The target is a low molecular weight phosphatase family protein from Actinomycetaceae, a family whose members typically remove phosphate groups from proteins. The binder is a 68-residue minibinder. All structures and binding outcomes described here are computed; none is measured.

Target sequence: MLSILTVCTGNICRSPLAEYLLREDLPPEEFNISSAGIMAVPDGRVPTQQLRIAASIGIGGMEAHRAQMLTKGRLGVSDLILALSRGHRKRIVRMDPQVLRRTFTLREFAYLAGHVRPEDVEVCFPEFPDTLQAAVEAVARMRGMVPPPASNGDFDVVDPFRESRAIYKQSRDQLVPAAETTAAYLNGIVDLFGVGTFEGERREMTEPDIISQGIPRIPAMPKRAELRRWTKFGRAKA

Starting binder sequence: ESLFEKFLSIVAEILKQNGKGLSEMSEEEFEEAARYYYRQGKLDFDMDFDEFMEFAKFIKRYLLEQEE

Predicted starting complex, target first:
């Protein structure tokens, strides 16, 4: 079981959407997904504009979300912490420096995960025998080894709260591909290495596999969410 | 006292210092007022200017939402 915590300022727009996207795409038997805010809005609910954004990509149920305050306790029990901005990451690490290595912005995590190869995960197993822990460590080891993106590595998701519809769409377009890439990476690790303690049997991959081909070519848009219309594709029940 | 509560007080003080109500300040005016407040050095917790501005603006937006 890997515990993932998404974090933004108010826990009403960005981190709830990331939480619900990851929960939709990751198996609940292996992943526990939650979200919190650094300045959580007391009894805060997802604004109507963000509910419309979620619906446009097939994500329902966010009207039940209530903002939760980020605490050191929530950080301590999380295996992976995904901040929605570099400012959020900085504040998280100040709250608890021990989480530094497992704290990323969502967009940074997705970018780094796109450079991970199966052998990068395999070399983590001696120290991190749990497959999902090794998956997170492999991404952490990419930090500093992978050149920043040509666009200065913004890695932030803009805060859409009380902004225009265009800004809500911009926030979505920054967030959704990163959440989809993150889920694809973690699902690919489960497919390739299984769950729990790695059994110690290596496979020499002489043919392209899903993780080798998919990870280096990170999808630009979230195809699964757009294709999961309630009417055409074996409708998913959330 | 939560960070949210601290920033409610900070934004209230910013408005008071400028003699204006919440909706009477443009974004640019609020940014100038918040910068002036930050430079007074009154914060009793560690926060750089960019983070301060982000949180002050978030609280301003929250308070505008509550008036609707």
């Amino acid at each position: 079981m890997l515990s993932i915590l998404t974090v933004c300022t108010g826990n009403i727009c960005r981190s709830p959407l990331a939480e619900y996207l990851l929960r939709e795409d990751l198996p609940p038997e292996e992943f526990n997904i939650s979200s919190a805010g650094i300045m959580a809005v007391p009894d805060g609910r997802v604004p109507t504009q963000q509910l419309r954004i979620a619906a446009s990509i097939g994500i329902g149920g966010m009207e039940a979300h209530r903002a939760q305050m980020l605490t050191k306790g929530r950080l301590g029990v999380s295996d992976l912490i995904l901040a929605l901005s570099r400012g959020h990451r900085k504040r998280i690490v100040r709250m608890d420096p021990q989480v530094l290595r497992r704290t990323f912005t969502l967009r940074e995590f997705a970018y780094l995960a796109g450079h991970v190869r199966p052998e990068d995960v395999e070399v983590c197993f001696p120290e991190f025998p749990d497959t999902l822990q090794a998956a997170v460590e492999a991404v952490a080891r990419m930090r500093g080894m992978v050149p920043p993106p040509a666009s200065n590595g913004d890695f932030d998701v803009v805060d859409p709260f009380r902004e225009s519809r265009a800004i809500y769409k911009q926030s979505r377009d920054q967030l959704v591909p990163a959440a989809e890439t993150t889920a694809a990476y973690l699902n690919g690790i489960v497919d390739l290495f299984g769950v729990g303690t790695f059994e110690g049997e290596r496979r020499e991959m002489t043919e392209p596999d899903i993780i080798s081909q998919g990870i280096p070519r990170i999808p630009a848009m979230p195809k699964r969410a757009e294709l999961r219309r309630w009417t055409k594709f074996g409708r998913a029940k959330a | 006292e939560s960070l949210f509560e601290k920033f409610l007080s900070i934004v209230a003080e910013i408005l008071k210092q400028n003699g204006k109500g919440l909706s009477e300040m443009s974004e640019e005016e609020f940014e100038e007022a918040a910068r002036y407040y930050y430079r007074q050095g009154k914060l009793d917790f560690d926060m750089d200017f960019d983070e301060f501005m982000e949180f002050a603006k978030f609280i301003k937006r929250y308070l505008l939402e509550q008036e609707e």

The target site combines two kinds of surface. One is greasy: Ile38, Met39, Val41 and Pro42 lie in a loop, with Phe161 in another. The other is mostly basic: Arg14, His88, Lys90, Arg91 and Arg94 lie in helices, and Arg162 sits beside Phe161. Asp159 and Glu163 add local negative charge. In the starting model, binder helix 1 places Leu3, Phe4 and Phe7 on target Met39. The loop residues Asp46 and Asp48 face the basic helices, and helix 3 runs across both surfaces.

## Variant 1

With Phe4Leu in helix 1 and Glu68Arg in the C-terminal loop, the variant comes out behind the starting design in the prediction. Phe4 covers target Met39, Val41 and Pro42, whereas Leu4 makes only slight contact around Met39. At the other end, Glu68 forms a salt bridge with target Arg162, and Arg68 brings a second positive charge close to it. Lost aromatic surface and charge repulsion may both contribute. The parent sequence stays the starting design.

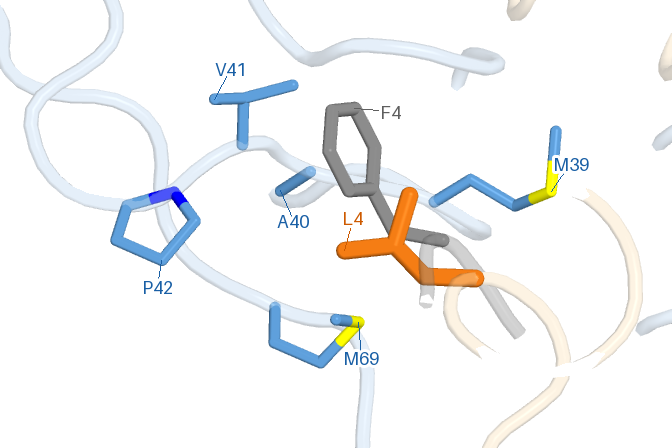
Phe4Leu beside target residues Met39, Ala40, Val41, Pro42 and Met69, with the old side chain gray, the new one orange and the target blue. Dashes in these pictures mark polar contacts in a single prediction; only those that persist from model to model count as bonds in the text.

## Variant 2

Leu3Ala in helix 1 and Met47Gln in the loop before helix 3 are predicted to weaken binding by a large margin. In the parent sequence, Leu3 rests on target Met39, while Met47 only grazes Arg91 and Arg94. The model finds no reliable placement for the variant, so its new contacts cannot be read. Alanine's smaller greasy surface is a plausible factor, but the pair is not separated. The parent sequence is unchanged.

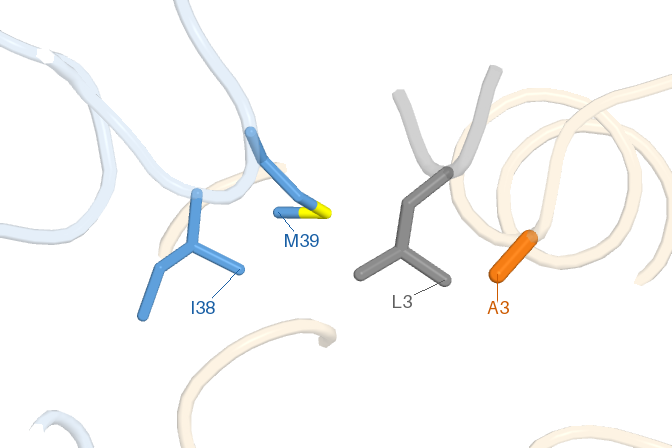
Leu3Ala near target Ile38 and Met39, with the variant laid onto the earlier design's pose.

## Variant 3

Four changes are combined here: Leu3Lys, Asp46His, Glu54Asp and Glu65Gly. Predicted affinity is far lower, and the parent sequence is kept. The parent has Leu3 on target Met39, Asp46 paired with Arg91 and Arg94, Glu54 hydrogen-bonded to Thr9, and Glu65 against Phe161 and Arg162. No dependable bound arrangement emerges for the variant. Removing acidic groups that face target arginines may hurt, though no single change can be blamed.

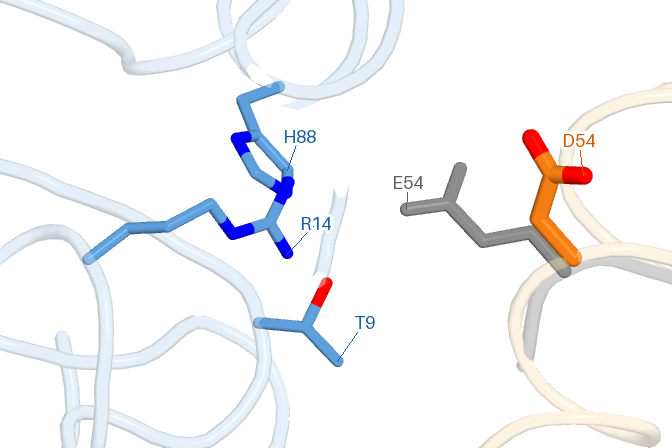
Glu54Asp near target Thr9, Arg14 and His88, with the variant laid onto the earlier design's pose.

## Variant 4

Asp46Glu, Asp48Ser, Phe58Met and Arg61Lys together put the variant far behind in the prediction, so it is not carried forward. Phe58, in the middle of helix 3, spans target Thr9, Gly10, Met39, Val41 and Phe161. Asp48 pairs with Lys90, and Arg61 with Glu163. The modelled complex is too uncertain to show what replaces these contacts. Losing the Phe58 ring and the Asp48 charge could both matter.

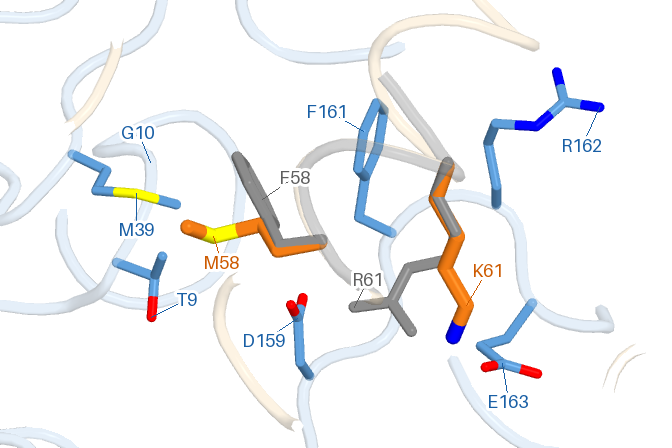
Phe58Met and Arg61Lys near target Thr9, Gly10, Met39, Asp159, Phe161, Arg162 and Glu163, with the variant laid onto the earlier design's pose.

## Variant 5

This variant carries Leu3Gln, Glu54Asn, Phe55Leu and Leu64Ala, and its predicted binding is much weaker. In the parent sequence, which remains in place, Leu3 and Phe55 both touch target Met39, Phe55 also reaches Thr9 and Ile38, and Leu64 lies on Arg162. The variant has no trustworthy pose. Three of the four changes reduce greasy surface, a possible reason for the drop, but their separate effects stay hidden.

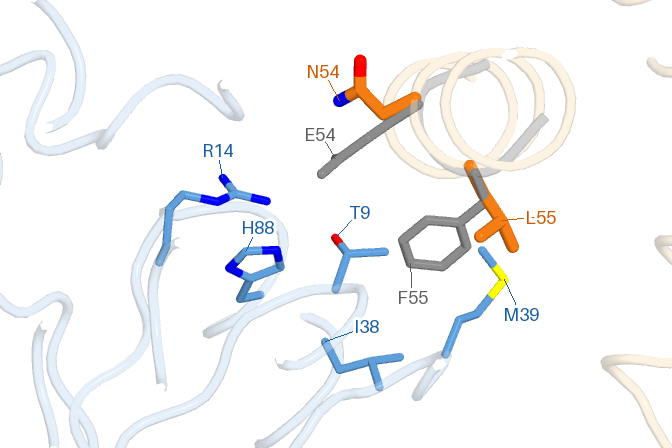
Phe55Leu and Glu54Asn near target Thr9, Arg14, Ile38, Met39 and His88, with the variant laid onto the earlier design's pose.

## Variant 6

Asp46Asn, Met47Val, Glu51Gly and Phe55Val are predicted to weaken binding severely. Before the changes, Asp46 and Glu51 offer negative charge to target Arg91 and Arg94, and Phe55 covers Thr9, Ile38 and Met39. Afterward, the bound pose is unresolved. Two acidic side chains disappear opposite a basic surface, which may account for part of the loss. The starting design is still the parent sequence.

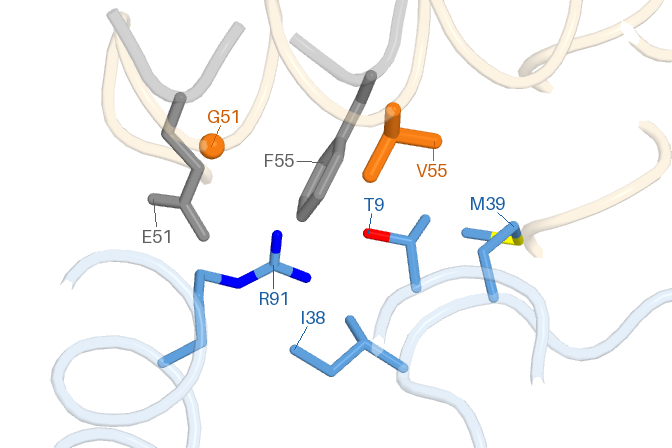
Phe55Val and Glu51Gly near target Thr9, Ile38, Met39 and Arg91.

## Variant 7

Two helix 3 changes, Phe55Leu and Glu65Asp, bring the variant out ahead in the prediction, and it becomes the new parent sequence. Leu55 keeps contact with target Met39 but gives up Thr9 and Ile38. Asp65 keeps the salt bridge with Arg162 and touches both that residue and Phe161. Nearby, Asp48 gains a salt bridge with Arg94, while Asp46 loses its backbone hydrogen bond to Arg91. The shorter acid evidently still suits Arg162, but the two effects are not separated.

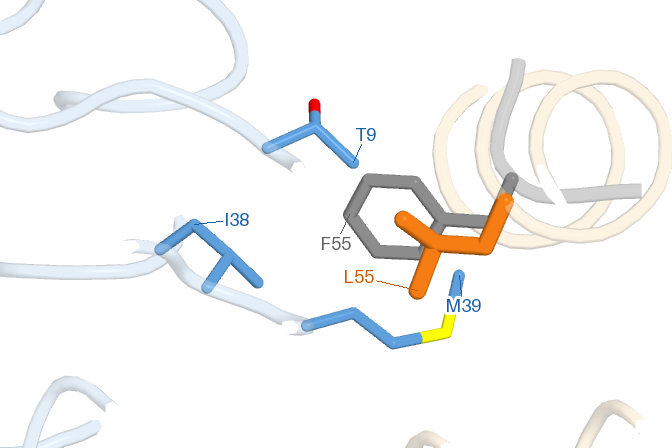
Phe55Leu near target Thr9, Ile38 and Met39.

## Variant 8

Leu3Val, Phe7Lys, Glu51Ala and Asp65Gln, made on the new parent sequence, lower predicted affinity by a wide margin. In that parent, Leu3 and Phe7 contact target Met39, Glu51 pairs with Arg94, and Asp65 pairs with Arg162. The prediction does not settle on how the variant sits. A charged lysine is a poor match for greasy Met39, and two acids are gone, so several causes are possible. The parent sequence stands.

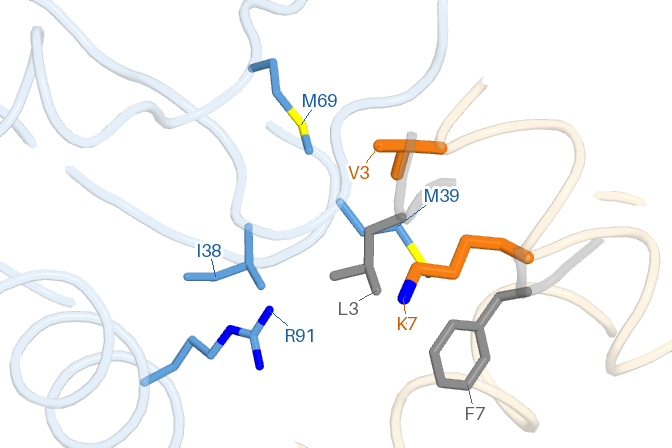
Leu3Val and Phe7Lys near target Ile38, Met39, Met69 and Arg91, with the variant laid onto the earlier design's pose.

## Variant 9

With Asp48Glu, Phe58Tyr, Arg61Lys and Asp65Val, the variant falls far behind in the prediction and is set aside. This pose can be read. Tyr58 keeps all the target contacts of Phe58, and Lys61 still reaches Phe161, Arg162 and Glu163, though it loses Asp159. Glu48 keeps Lys90 but not Arg94. Val65 touches Phe161 and Arg162 without the former salt bridge. Weaker charge pairing is the likeliest visible reason.

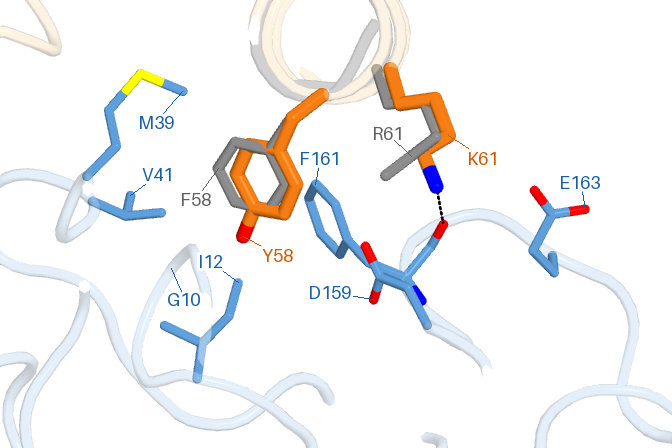
Phe58Tyr and Arg61Lys near target Gly10, Ile12, Met39, Val41, Asp159, Phe161 and Glu163.

## Variant 10

The changes Phe7Val, Asp46Ser, Glu51Trp and Leu64Val are predicted to weaken binding strongly. Phe7 lies on target Met39 in the parent sequence, Glu51 pairs with Arg94, and Leu64 covers Arg162; Asp46 has no steady contact. The variant's own contacts are undefined. Tryptophan is large and uncharged where Glu51 supplies negative charge, which may be unfavorable, but the other changes cloud the picture. The parent sequence does not change.

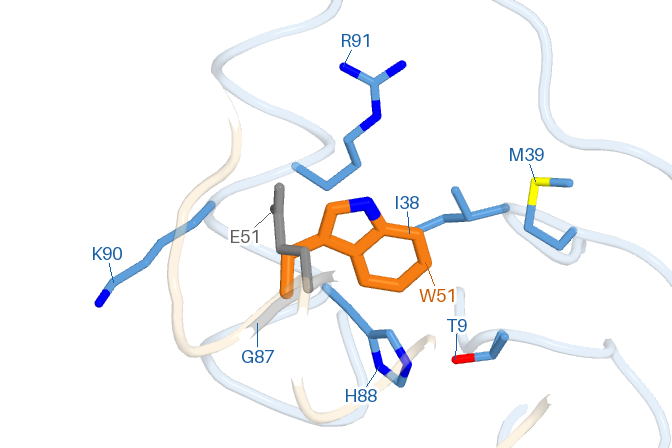
Glu51Trp near target Thr9, Ile38, Met39, Gly87, His88, Lys90 and Arg91.

## Variant 11

Leu3Phe, Leu55Thr, Tyr62Glu and Glu68Phe make predicted binding far weaker, leaving the parent sequence as it was. Leu3 and Leu55 both sit on target Met39 and Tyr62 sits on Val41, while Glu68 hardly meets Arg162. The variant gives no clear pose to compare. Placing a charged glutamate opposite greasy Val41 is one plausible fault, though its share cannot be isolated.

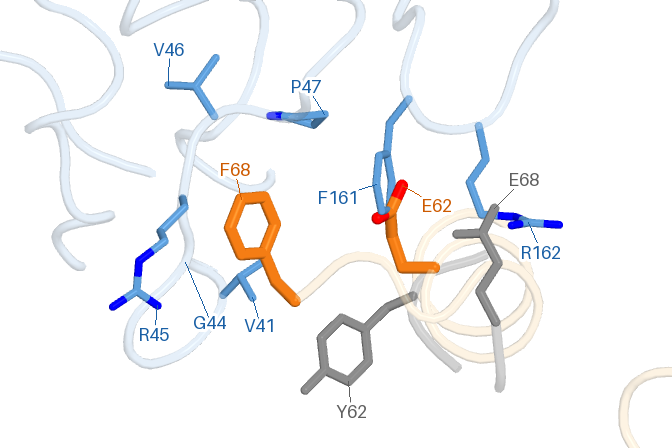
Tyr62Glu and Glu68Phe near target Val41, Gly44, Arg45, Val46, Pro47, Phe161 and Arg162, with the variant laid onto the earlier design's pose.

## Variant 12

Met47Val, Arg61Ala, Leu64Gln and Glu68Asp together are predicted to strengthen binding, and the variant becomes the parent sequence. Asp68 now forms a salt bridge with target Arg162, and Asp46 regains its backbone hydrogen bond to Arg91. Ala61 still touches Phe161 and Arg162 but gives up Arg61's polar contacts with Asp159 and Phe161. Gln64 loosens its hold on Arg162, and Val47 remains marginal. The added acid–arginine pair may help; the contacts do not explain why losing Arg61 is tolerated.

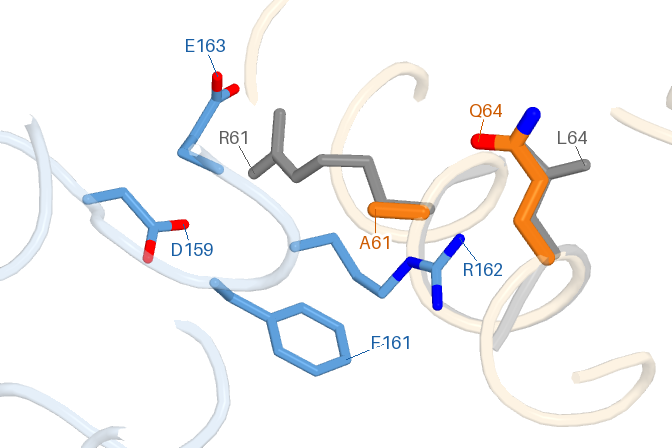
Arg61Ala and Leu64Gln near target Asp159, Phe161, Arg162 and Glu163.

## Variant 13

Phe4Met, Asp48Glu, Glu51Asp and Leu55Ile leave the variant far behind the updated parent sequence, which is retained. Met4 loses target Pro42, and Glu48 loses its salt bridges with Lys90 and Arg94. Asp51 keeps both arginine pairs, and Ile55 adds Ile38 to Met39. Elsewhere, Phe7 leaves Met39 and Asp46 loses its backbone bond to Arg91. The losses at both ends of the site plausibly outweigh the local gains.

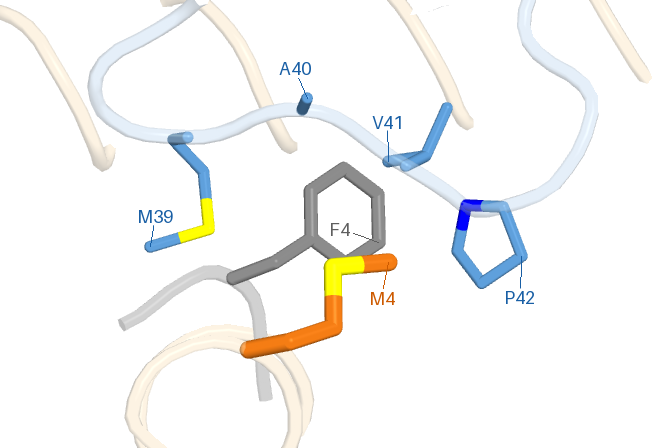
Phe4Met near target Met39, Ala40, Val41 and Pro42.

## Variant 14

Glu27Gly in helix 2 and Glu54Leu in helix 3 yield weaker predicted binding, by a clear but not large margin. Glu27 lies close to target Glu163, so glycine removes a like-charge contact. Glu54 hydrogen-bonds to Thr9 and His88, and Leu54 has no steady target contact. Loss of that polar link probably outweighs any relief at Glu163. The parent sequence holds.

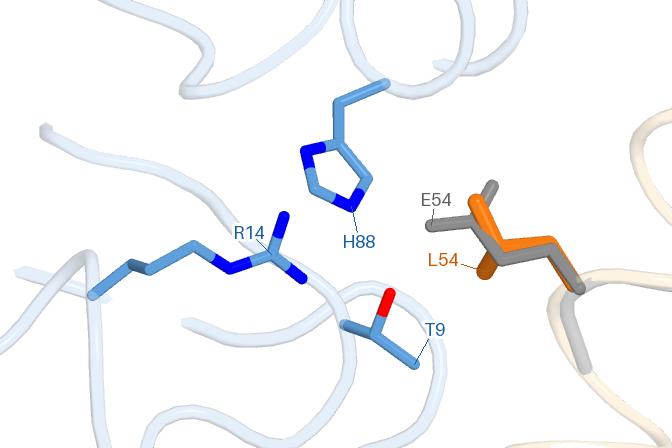
Glu54Leu near target Thr9, Arg14 and His88.

## Variant 15

When Phe4Arg and Ile59Gln are introduced, predicted affinity is much lower, and the parent sequence is kept. Arg4 still touches target Met39 and Pro42 but loses Val41, while Gln59 scarcely meets Met39. Phe58 also moves off Met39. New salt bridges from Asp46 to Arg94 and from Glu54 to Arg14 do not rescue the variant. Polar groups appear to be poor substitutes on this greasy patch.

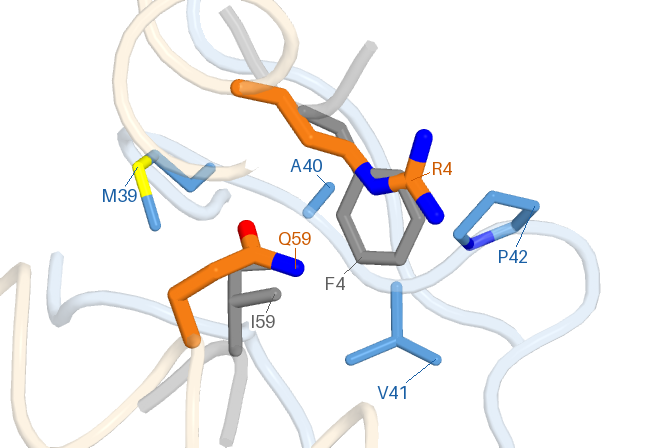
Phe4Arg and Ile59Gln near target Met39, Ala40, Val41 and Pro42.

## Variant 16

Glu51Val and Gln64Met, both in helix 3, place the variant behind in the prediction, though not by a large margin. Val51 touches target Gly87 but ends the salt bridges that Glu51 makes with Arg91 and Arg94. Met64 covers Arg162, yet neighboring Asp65 loses its salt bridge there. Asp46 and Asp50 gain pairs with Arg94 and Lys90, perhaps softening the loss of charge. The parent sequence carries on.

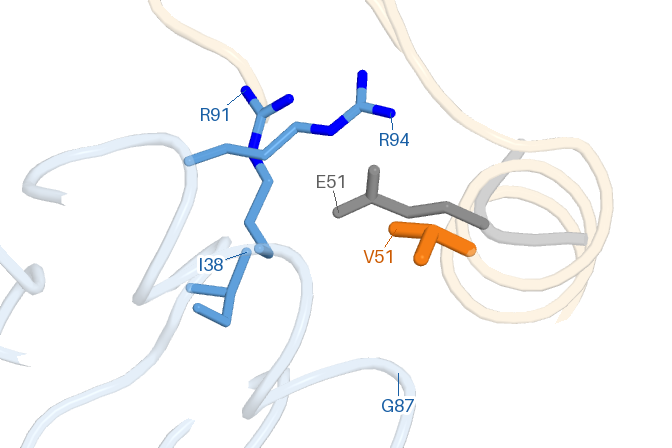
Glu51Val near target Ile38, Gly87, Arg91 and Arg94.

## Variant 17

Asp46Glu and Asp65Met are predicted to weaken binding greatly, so the parent sequence is retained. Glu46 preserves the backbone hydrogen bond to target Arg91. Met65 still touches Phe161 and Arg162 but cannot form Asp65's salt bridge with Arg162. That missing charge pair is the clearest difference, although the size of the drop is not fully explained by it.

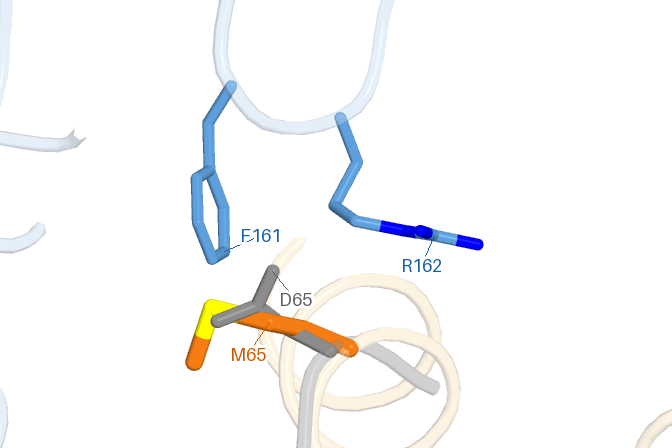
Asp65Met near target Phe161 and Arg162.

## Overall best design

The best design is the one formed at Variant 12. It differs from the start by Phe55Leu, Glu65Asp, Met47Val, Arg61Ala, Leu64Gln and Glu68Asp, and its predicted binding is far stronger than the starting design's.

Final binder sequence: ESLFEKFLSIVAEILKQNGKGLSEMSEEEFEEAARYYYRQGKLDFDVDFDEFMELAKFIKAYLQDQED

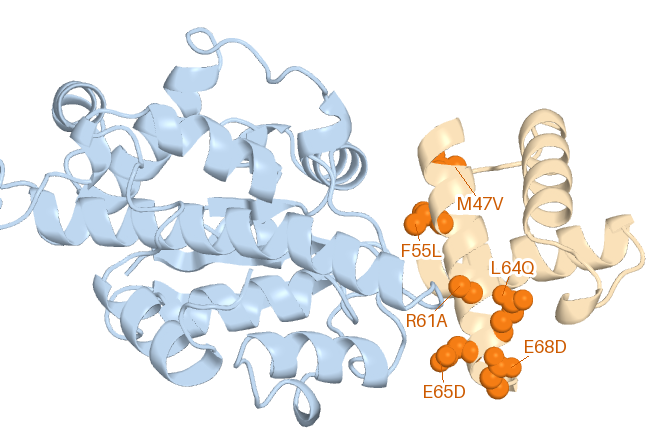
The whole final complex, with the target pale blue, the binder pale orange and the side chains that differ from the start shown as orange spheres.

## What this target wants from a binder

The predictions favor a greasy face against target Met39, Val41 and Pro42, built from Leu3, Phe4, Phe7, Leu55, Phe58, Ile59 and Tyr62. Polar or charged replacements on this face appear only in variants that fall behind. Size alone is not the rule: Leu55 belongs to an improved design despite touching less than Phe55. Tyr58 keeps the contacts of Phe58, so its own effect remains open.

Facing the basic surface, the predictions favor acids: Asp48 toward Lys90 and Arg94, Glu51 toward Arg91 and Arg94, and Asp65 and Asp68 toward Arg162. Glu54 is best kept for its polar link to Thr9 and His88. Asp46 contributes mainly through its backbone in the final model, so its side chain's role is less certain. Positions 61 and 64 tolerate Ala and Gln in the best design, and Val47 is likewise accepted.

What to avoid is positive charge near Arg162, loss of the acids facing the arginines, and polar groups over Met39. Most changes were tested in combination, so these are tendencies in the predictions, not proven effects of single residues.